Nanobody edits against a DUF5659 domain-containing protein

The target is a DUF5659 domain-containing protein from Clostridia.

Target sequence: MKREPFYTKDLHFAAYLLLEGYQPEIKVPFQGAKKVMFLYPEADFSTLRDLRTRFEGDKNLTVNLFDYVRAMRELGDRINYIKRETLKKEAGQNDRNEATGQQPTI

Starting nanobody: QLQLVESGGGLVQAGGSLRLSCTASGSSVAMGWFRQGPGKEREFVASIFVIDGDTYYVDSVKGRFTISRDNAKNTLYLQMNSLKSEDTAVYYCAAADDDSDEGYQHWGKGTRVTVSS

Predicted complex (target, then binder):
């Protein structure tokens, strides 16, 4: 039994996976990264790989447009949230470093 | 090109331990160990994400194998305890770079582990 965590950085595929019922864990792979990683550690790897193959190559693949647009917006909102939280940690880190550097008895 | 070089394989008795090492020539976002036993397809063993150190294991090795990484040495480890004959395989180090949207793009040549009864 393979338990490899599937991941993708492809926002459009991640939105399709939402429609298929797969919720990602979202990670910023390094400080300042433009793309996030969408991880699926509890999903069956072979199933997601097969969905990826279909997504890339099935010319007859259809989705409900309204549902797909909402999935894209949901992921966009979650990406913006995690990026704001990353900036808050950087600002809080800088504030703590300034306070520590200004303290007369560290 | 990211280069991966494994070491630490060998012959060990059942119940014994081995530690595998993999030195990487550059940075990656995830690293892992895969193995291929005689006549079998290559299978996932363990992985670690570089940013946060989160680890993942195949069920058959949970509690016996530990993946870890030394960021300063850019070296991946697999501590294998309580080895069984079923663990006999060629073990491959793999890495995912930031340039691809998914999967592991870089692979070592492998190191052989033989577990004798």
């Amino acid at each position: 039994m393979k338990r490899e965590p599937f991941y993708t950085k492809d926002l459009h595929f991640a939105a399709y996976l939402l429609l298929e019922g797969y919720q990602p864990e979202i990670k910023v792979p390094f400080q300042g990264a433009k793309k996030v990683m969408f991880l699926y550690p509890e999903a069956d790897f072979s199933t997601l790989r097969d969905l990826r193959t279909r997504f890339e190559g099935d010319k007859n693949l259809t989705v409900n447009l309204f549902d797909y647009v909402r999935a894209m917006r949901e992921l966009g909102d979650r990406i913006n949230y995690i990026k704001r939280e990353t900036l808050k940690k950087e600002a809080g880190q800088n504030d703590r470093n300034e306070a520590t550097g200004q303290q007369p008895t560290i | 090109q990211l280069q991966l070089v494994e070491s630490g394989g060998g012959l060990v008795q059942a119940g014994g331990s081995l530690r595998l090492s993999c030195t990487a020539s550059g940075s990656s976002v995830a690293m892992g160990w895969f193995r291929q036993g005689p006549g079998k397809e290559r299978e996932f063993v363990a992985s670690i994400f570089v940013i946060d150190g989160d680890t993942y294991y195949v069920d058959s090795v949970k509690g016996r194998f530990t993946i870890s990484r030394d960021n300063a040495k850019n070296t991946l480890y697999l501590q294998m305890n309580s080895l069984k004959s079923e663990d006999t395989a060629v073990y491959y180090c793999a890495a995912a770079d930031d340039d691809s949207d998914e999967g592991y793009q870089h692979w070592g040549k492998g190191t052989r582990v033989t577990v004798s009864s």

All structures and binding outcomes here are computed predictions, with no experimental measurement behind them.

1. Computationally, the mutant carrying Asp101→Tyr and Tyr104→Asn binds far less favorably than the starting design, which serves as the baseline. Both positions lie in CDR3, the nanobody's third binding loop. Asp101 makes a backbone hydrogen bond to target Lys9 and a salt bridge to target Lys35, while Tyr104 grazes target Glu4. The mutant has no reliable bound structure, and the blame cannot be divided between the edits. Neither is kept.

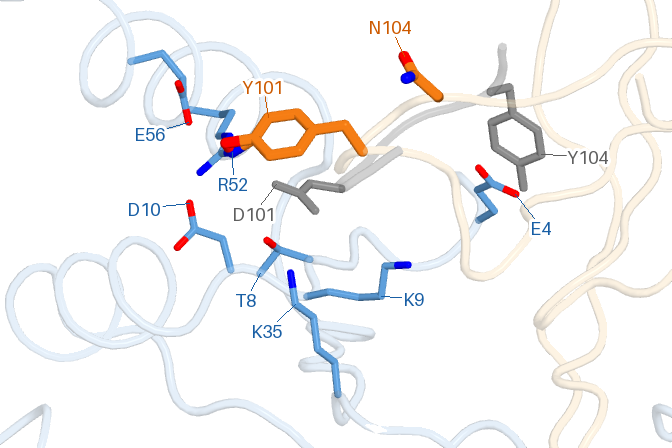
Asp101→Tyr and Tyr104→Asn, with old side chains in gray, new ones in orange, and target residues including Glu4, Lys9 and Lys35 in blue. The close-ups each come from a single predicted structure, whose polar contacts are dashed; the text goes by what most predictions agree on, which may be fewer bonds.

2. For this binder, Asp98→Tyr in CDR3 is predicted to be roughly binding-neutral. Tyrosine gives up the salt bridge to target Lys9 but adds packing against target Pro29 and Ala33 and hydrogen bonds to the backbone of target Lys34 and Lys35. Binder Asp101 meanwhile loses its backbone bond and salt bridge. Gains and losses appear to cancel, and the baseline stands.

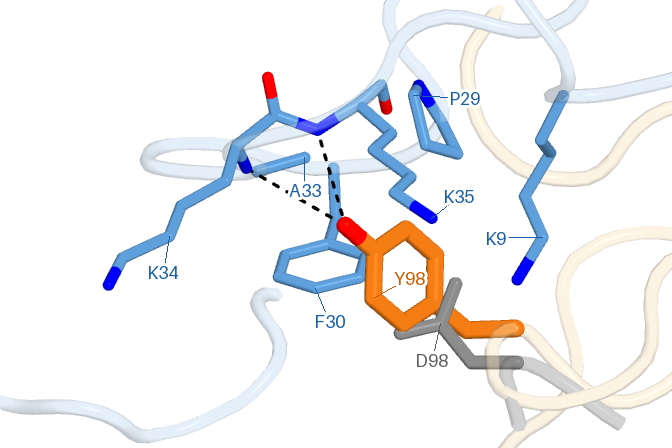
Asp98→Tyr beside target Lys9, Pro29, Phe30 and Ala33.

3. What Asp98→Glu and Glu102→Pro together do to predicted binding is weaken it. The pair alters two CDR3 salt bridges, from Asp98 to target Lys9 and from Glu102 to target Arg52. The mutant cannot be placed on the target with confidence, so contacts cannot tell us which edit matters. The baseline is unchanged.

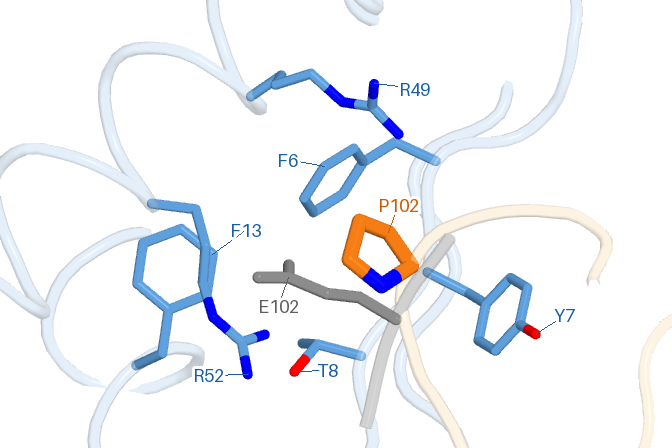
Glu102→Pro near target Phe6, Tyr7, Thr8 and Arg52.

4. With Val29→Leu in CDR1 and Glu102→Ser in CDR3, computed binding is comparable to the baseline's. The larger leucine retains target Pro29 and Met37 and also reaches target Tyr7, while serine replaces the salt bridge to target Arg52 with a hydrogen bond. Losses elsewhere, including binder Asp98's salt bridge, may offset the extra packing. Neither edit is carried forward.

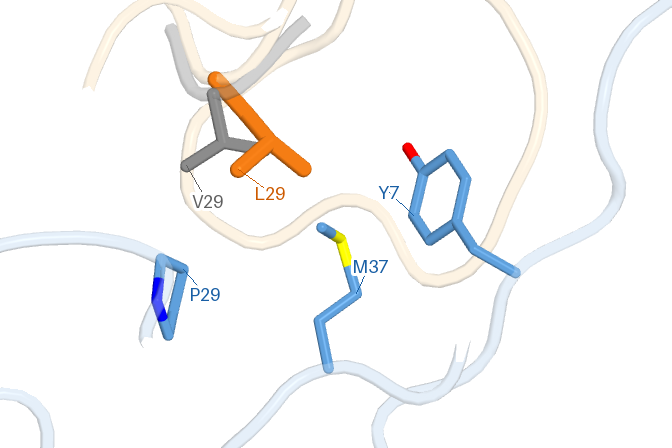
Val29→Leu with target Tyr7, Pro29 and Met37.

5. Ile51→Tyr, in CDR2, is predicted to help binding greatly. Isoleucine touches Pro29 and Phe30 of a target loop. Tyrosine covers that loop from Val28 through Gln31 and hydrogen-bonds to Glu90 on a target helix. A broad ring with a polar tip seems to suit this site because it can engage both features at once. Although binder Asp101 loses its salt bridge to target Lys35, this mutant becomes the baseline.

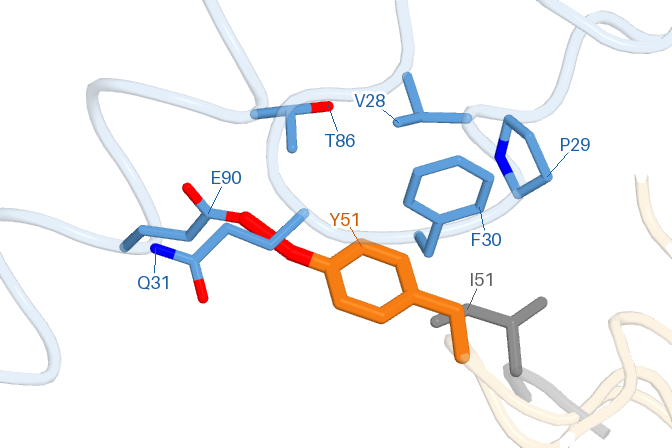
Ile51→Tyr with target Val28 through Gln31, Thr86 and Glu90.

6. What Asp97→Thr does to modelled binding is leave it about as it is. Neither side chain makes a lasting contact with the target from this CDR3 position, which probably explains why removing a charge matters so little. The baseline retains Asp97.

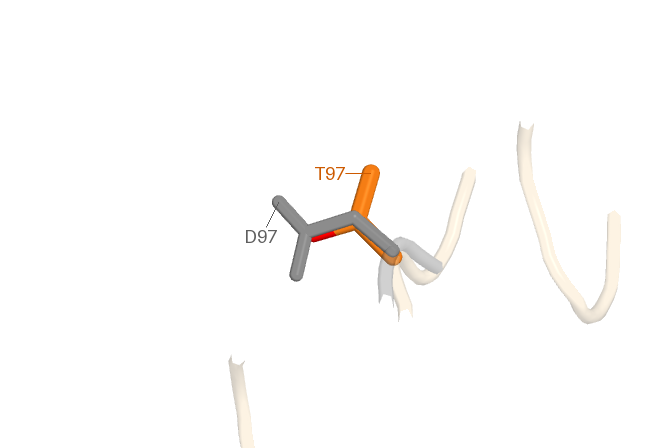
Asp97→Thr, with no target residue near enough to draw.

7. Computationally, the mutant carrying Glu102→Pro alone binds more favorably than the baseline. In this background, glutamate merely rests against target Arg52, without a salt bridge. Proline instead meets target Phe6, Tyr7 and Phe45, aromatic residues that plausibly suit its nonpolar ring. Other contacts shift too: binder Tyr51 reaches target Thr86, and binder Tyr56 gains hydrogen bonds to target Glu25 and Lys27. Pro102 joins the baseline, showing that an edit from a losing pair, as in mutant 3, can help in another context.

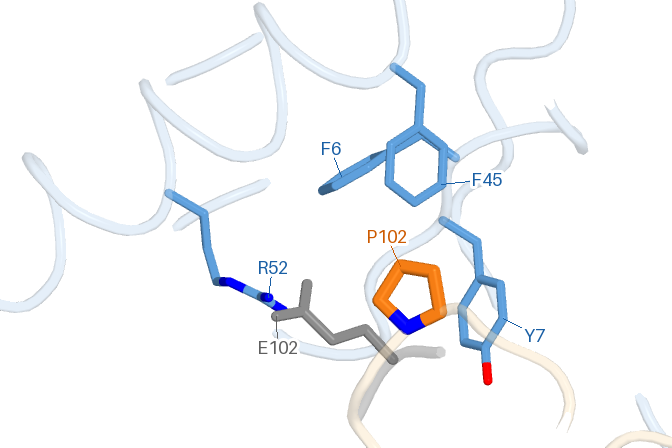
Glu102→Pro with target Phe6, Tyr7, Phe45 and Arg52.

8. Together, Tyr56→Asp and Pro102→Asn are predicted to hinder binding severely. Binder Tyr56, just past CDR2, lies against target Pro5, Lys27, Leu39 and Pro41, while Pro102 occupies the aromatic patch. Small polar side chains probably sacrifice packing at both sites, but no trustworthy bound arrangement emerges to check this. Both edits are dropped.

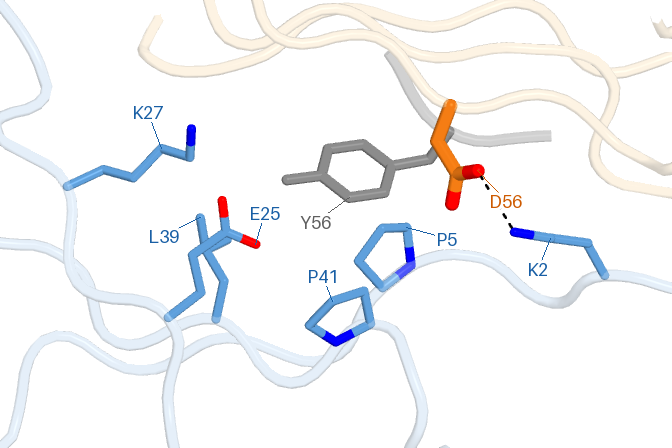
Tyr56→Asp near target Pro5, Glu25, Lys27, Leu39 and Pro41.

9. What Phe49→Glu does to predicted binding is weaken it sharply. This CDR2 phenylalanine sits on Lys27, Met37 and Leu39 of the target's strands. The mutant's placement is uncertain, but a likely explanation is that a charged carboxylate is costly to bury against methionine and leucine. Phe49 stays.

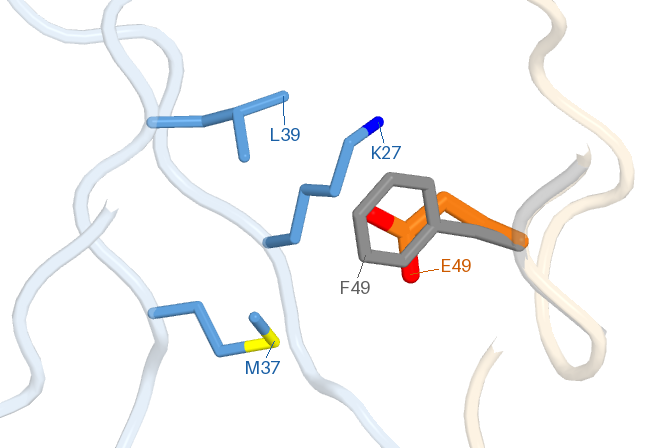
Phe49→Glu laid onto the baseline's pose, with target Lys27, Met37 and Leu39.

10. With Tyr56→Lys, computed binding compares unfavorably with the baseline's. Lysine still touches target Pro5 and Pro41 and forms a salt bridge to target Glu25, but loses the tyrosine's contacts with target Lys27 and Leu39. The new charge pair apparently cannot replace the ring's broad packing and the hydroxyl's hydrogen bonds, so the edit is set aside.

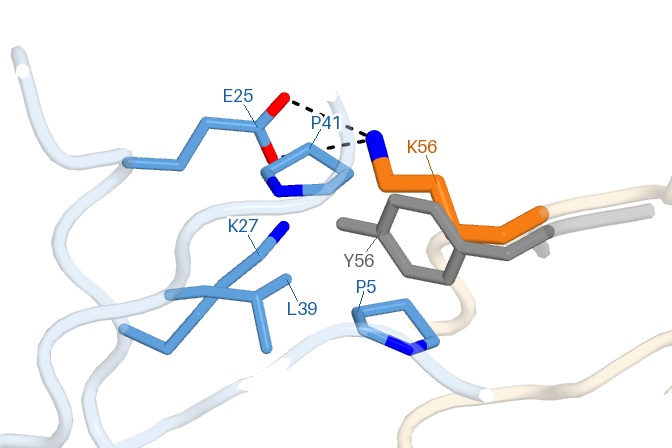
Tyr56→Lys among target Pro5, Glu25, Lys27, Leu39 and Pro41.

11. For this binder, Asp101→Pro with Pro102→Asp is expected to hinder binding greatly. The swap moves the salt bridge with target Arg52 from binder position 101 to 102, and the backbone at 101 bonds to target Lys9 in place of Tyr7. Proline's packing on the aromatic patch disappears, as do binder Tyr56's hydrogen bonds. The loop's composition is the same, so placement seems to be what counts. The baseline keeps its order.

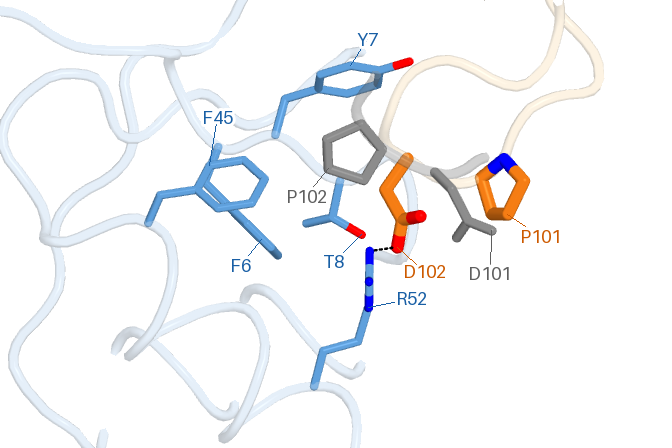
Asp101→Pro and Pro102→Asp with target Phe6, Tyr7, Phe45 and Arg52.

12. What Tyr51→Phe and Asp101→Tyr do to modelled binding is weaken it greatly. Phenylalanine remains on target Pro29, Phe30 and Gln31, but has no hydroxyl to offer target Glu90 and loses contact with target Val28 and Thr86. Tyr101 keeps the backbone bond to target Tyr7 while forfeiting the salt bridge to target Arg52. Either edit could be responsible, and neither is kept.

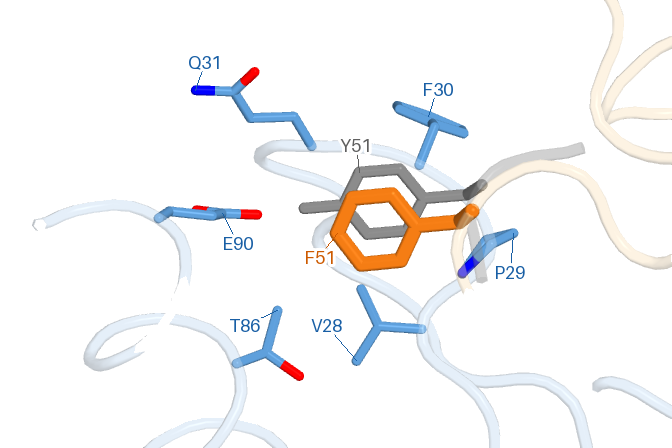
Tyr51→Phe beside target Val28 through Gln31, Thr86 and Glu90.

13. Computationally, the mutant carrying Asp98→Glu alone binds far less favorably than the baseline. Glutamate still touches target Phe30, but a backbone hydrogen bond replaces the salt bridge to target Lys9, and binder Asp99 loses its backbone bond to target Tyr7. The longer acid may fit this loop poorly. Tyrosine gave up the same salt bridge at little cost on an earlier baseline, however, so the contacts do not fully explain the drop. Asp98 remains.

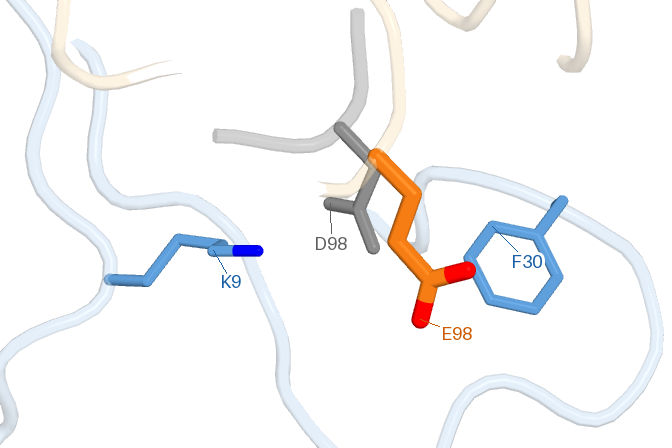
Asp98→Glu with target Lys9 and Phe30.

14. Tyr56→Arg is predicted to hinder binding strongly. Like lysine, arginine pairs with target Glu25, but it trades all of the tyrosine's packing for a contact with target Met1 and brings its positive charge close to target Lys27. Lost packing and repulsion together could explain why it fares worse than lysine. The baseline keeps Tyr56.

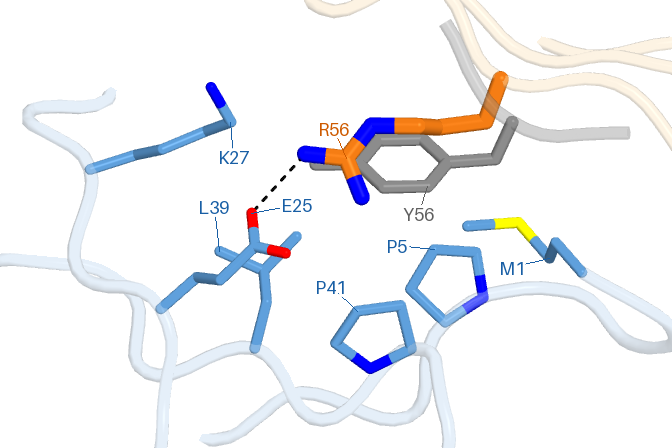
Tyr56→Arg near target Met1, Pro5, Glu25 and Lys27.

15. What Ser100→Ile does to predicted binding is weaken it. In CDR3, serine only brushes target Tyr7, Thr8 and Lys9. Isoleucine settles against that tyrosine, but binder Asp99, Asp101 and Pro102 all lose their own contacts with it. The bulky, branched side chain seems to displace its neighbors, and it is not retained.

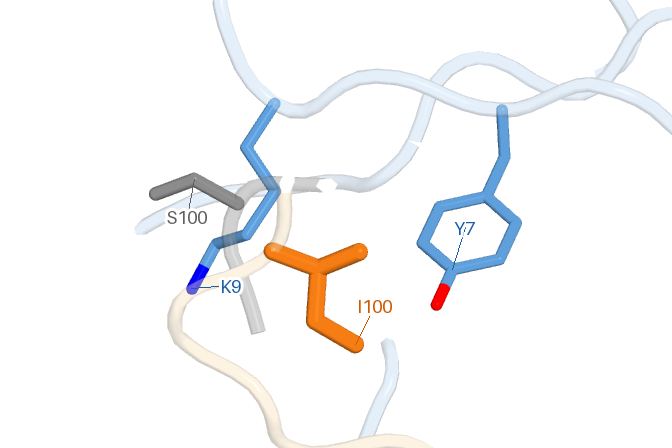
Ser100→Ile beside target Tyr7 and Lys9.

16. With Tyr104→Ser, computed binding falls far below the baseline's, and no dependable bound structure is found. The tyrosine packs only against target Glu4, which hardly accounts for so large an effect. Its ring may also support the shape of CDR3, an inference consistent with mutant 1, which carries asparagine here. Tyr104 stays.

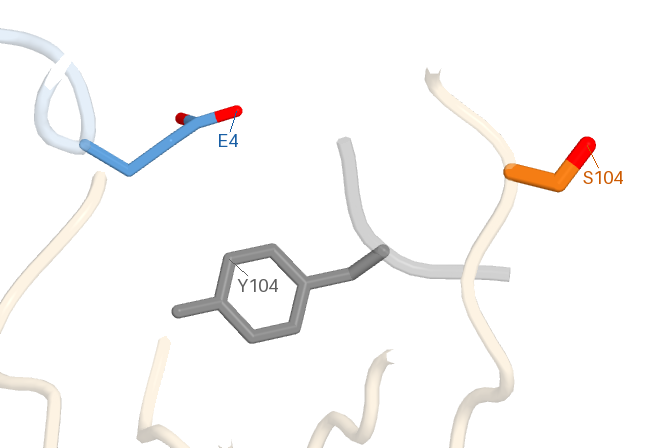
Tyr104→Ser laid onto the baseline's pose, beside target Glu4.

17. For this binder, Ala96→Leu with Asp97→Thr is predicted to help binding. Near the start of CDR3, alanine makes no steady contact in the baseline, whereas leucine reaches the ring of target Tyr7. Thr97 stays clear of the target and was neutral alone on an earlier baseline, so leucine is the likelier contributor. Among other shifts, binder Asp98 regains its backbone bond to target Lys9, and binder Asp101 loses its salt bridge to target Arg52. Both edits enter the baseline.

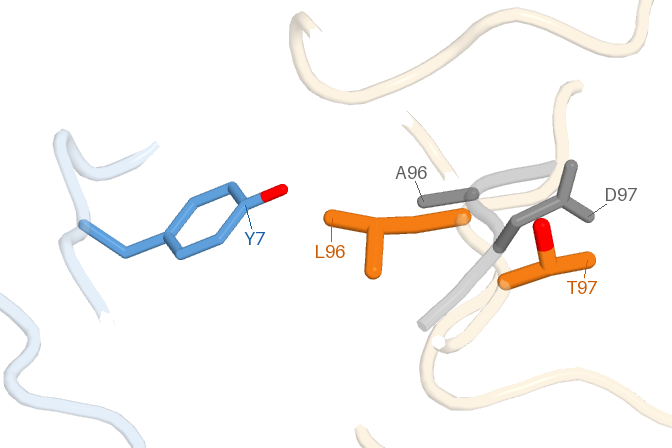
Ala96→Leu and Asp97→Thr with target Tyr7.

18. What Ser47→Met and Asp52→Tyr do to modelled binding is weaken it sharply. Just before CDR2, methionine packs against target Pro5, which serine only skims. Within the loop, tyrosine exchanges a salt bridge to target Lys27 for packing on target Lys27 and Val28 and a hydrogen bond to target Thr86. The lost charge pair or the added bulk may outweigh these new contacts, but the edits are not tested separately. Both are dropped.

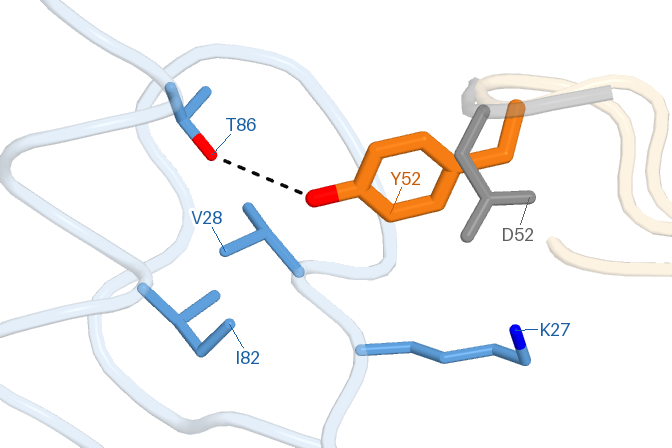
Asp52→Tyr with target Lys27, Val28, Ile82 and Thr86.

19. Computationally, the mutant carrying Leu96→Asp binds less favorably than the baseline. Aspartate still touches target Tyr7 and even hydrogen-bonds to it, but binder Tyr51 loses target Thr86 and binder Tyr56 loses its bond to target Glu25. Partly burying a charge probably costs more than the new bond returns, so Leu96 stays.

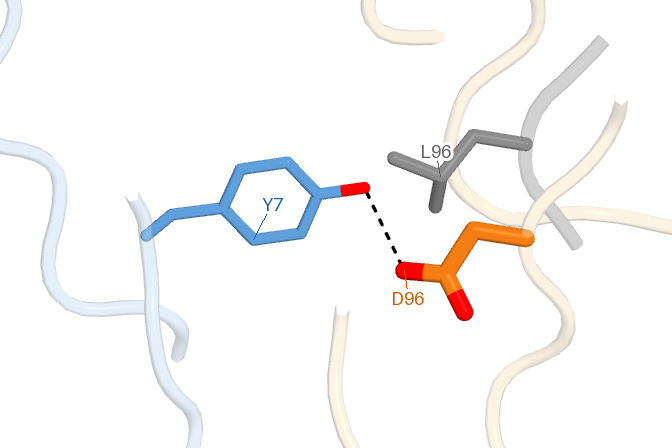
Leu96→Asp beside target Tyr7.

The best design overall is mutant 17, which carries Ile51→Tyr, Ala96→Leu, Asp97→Thr and Glu102→Pro. It is predicted to bind far better than the start, with a confidently modelled interface.

Its sequence: QLQLVESGGGLVQAGGSLRLSCTASGSSVAMGWFRQGPGKEREFVASIFVYDGDTYYVDSVKGRFTISRDNAKNTLYLQMNSLKSEDTAVYYCAALTDDSDPGYQHWGKGTRVTVSS

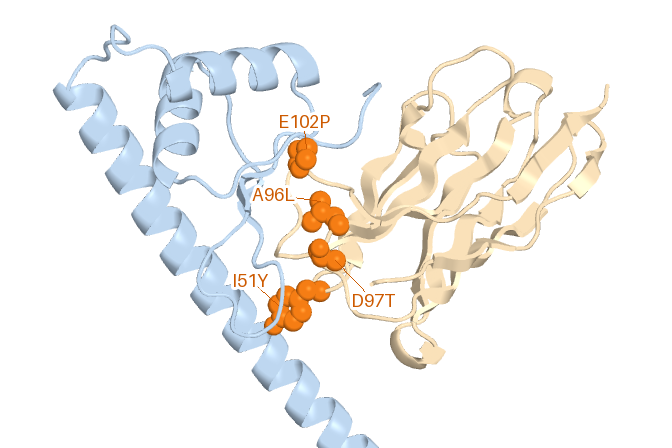
The whole final complex, with the target in pale blue, the binder in pale orange, and side chains that differ from the start as orange spheres.

Against this target, the predictions favor aromatic side chains in and around CDR2: Phe49 on target Met37 and Leu39, Tyr51 spanning the target's Val28 to Gln31 loop and Glu90, and Tyr56 combining broad packing with hydrogen bonds to target Glu25 and Lys27. In CDR3 they favor nonpolar Leu96 against target Tyr7, the short acid Asp98 near target Lys9, a small residue at 100, and Tyr104 by target Glu4. Proline is preferred at 102, although its aromatic contacts are not evident in the final complex, so it may act partly through loop shape. Binder Asp52 and Asp54 both pair with target Lys27, while position 97 accepts either aspartate or threonine.

The predictions disfavor charges at binder positions 49, 56 and 96, glutamate at 98, a bulky isoleucine at 100, and a small polar residue at 104. They also caution against judging an edit by the contact it adds, since a new salt bridge or hydrogen bond can come at the expense of packing and of the neighbors' contacts.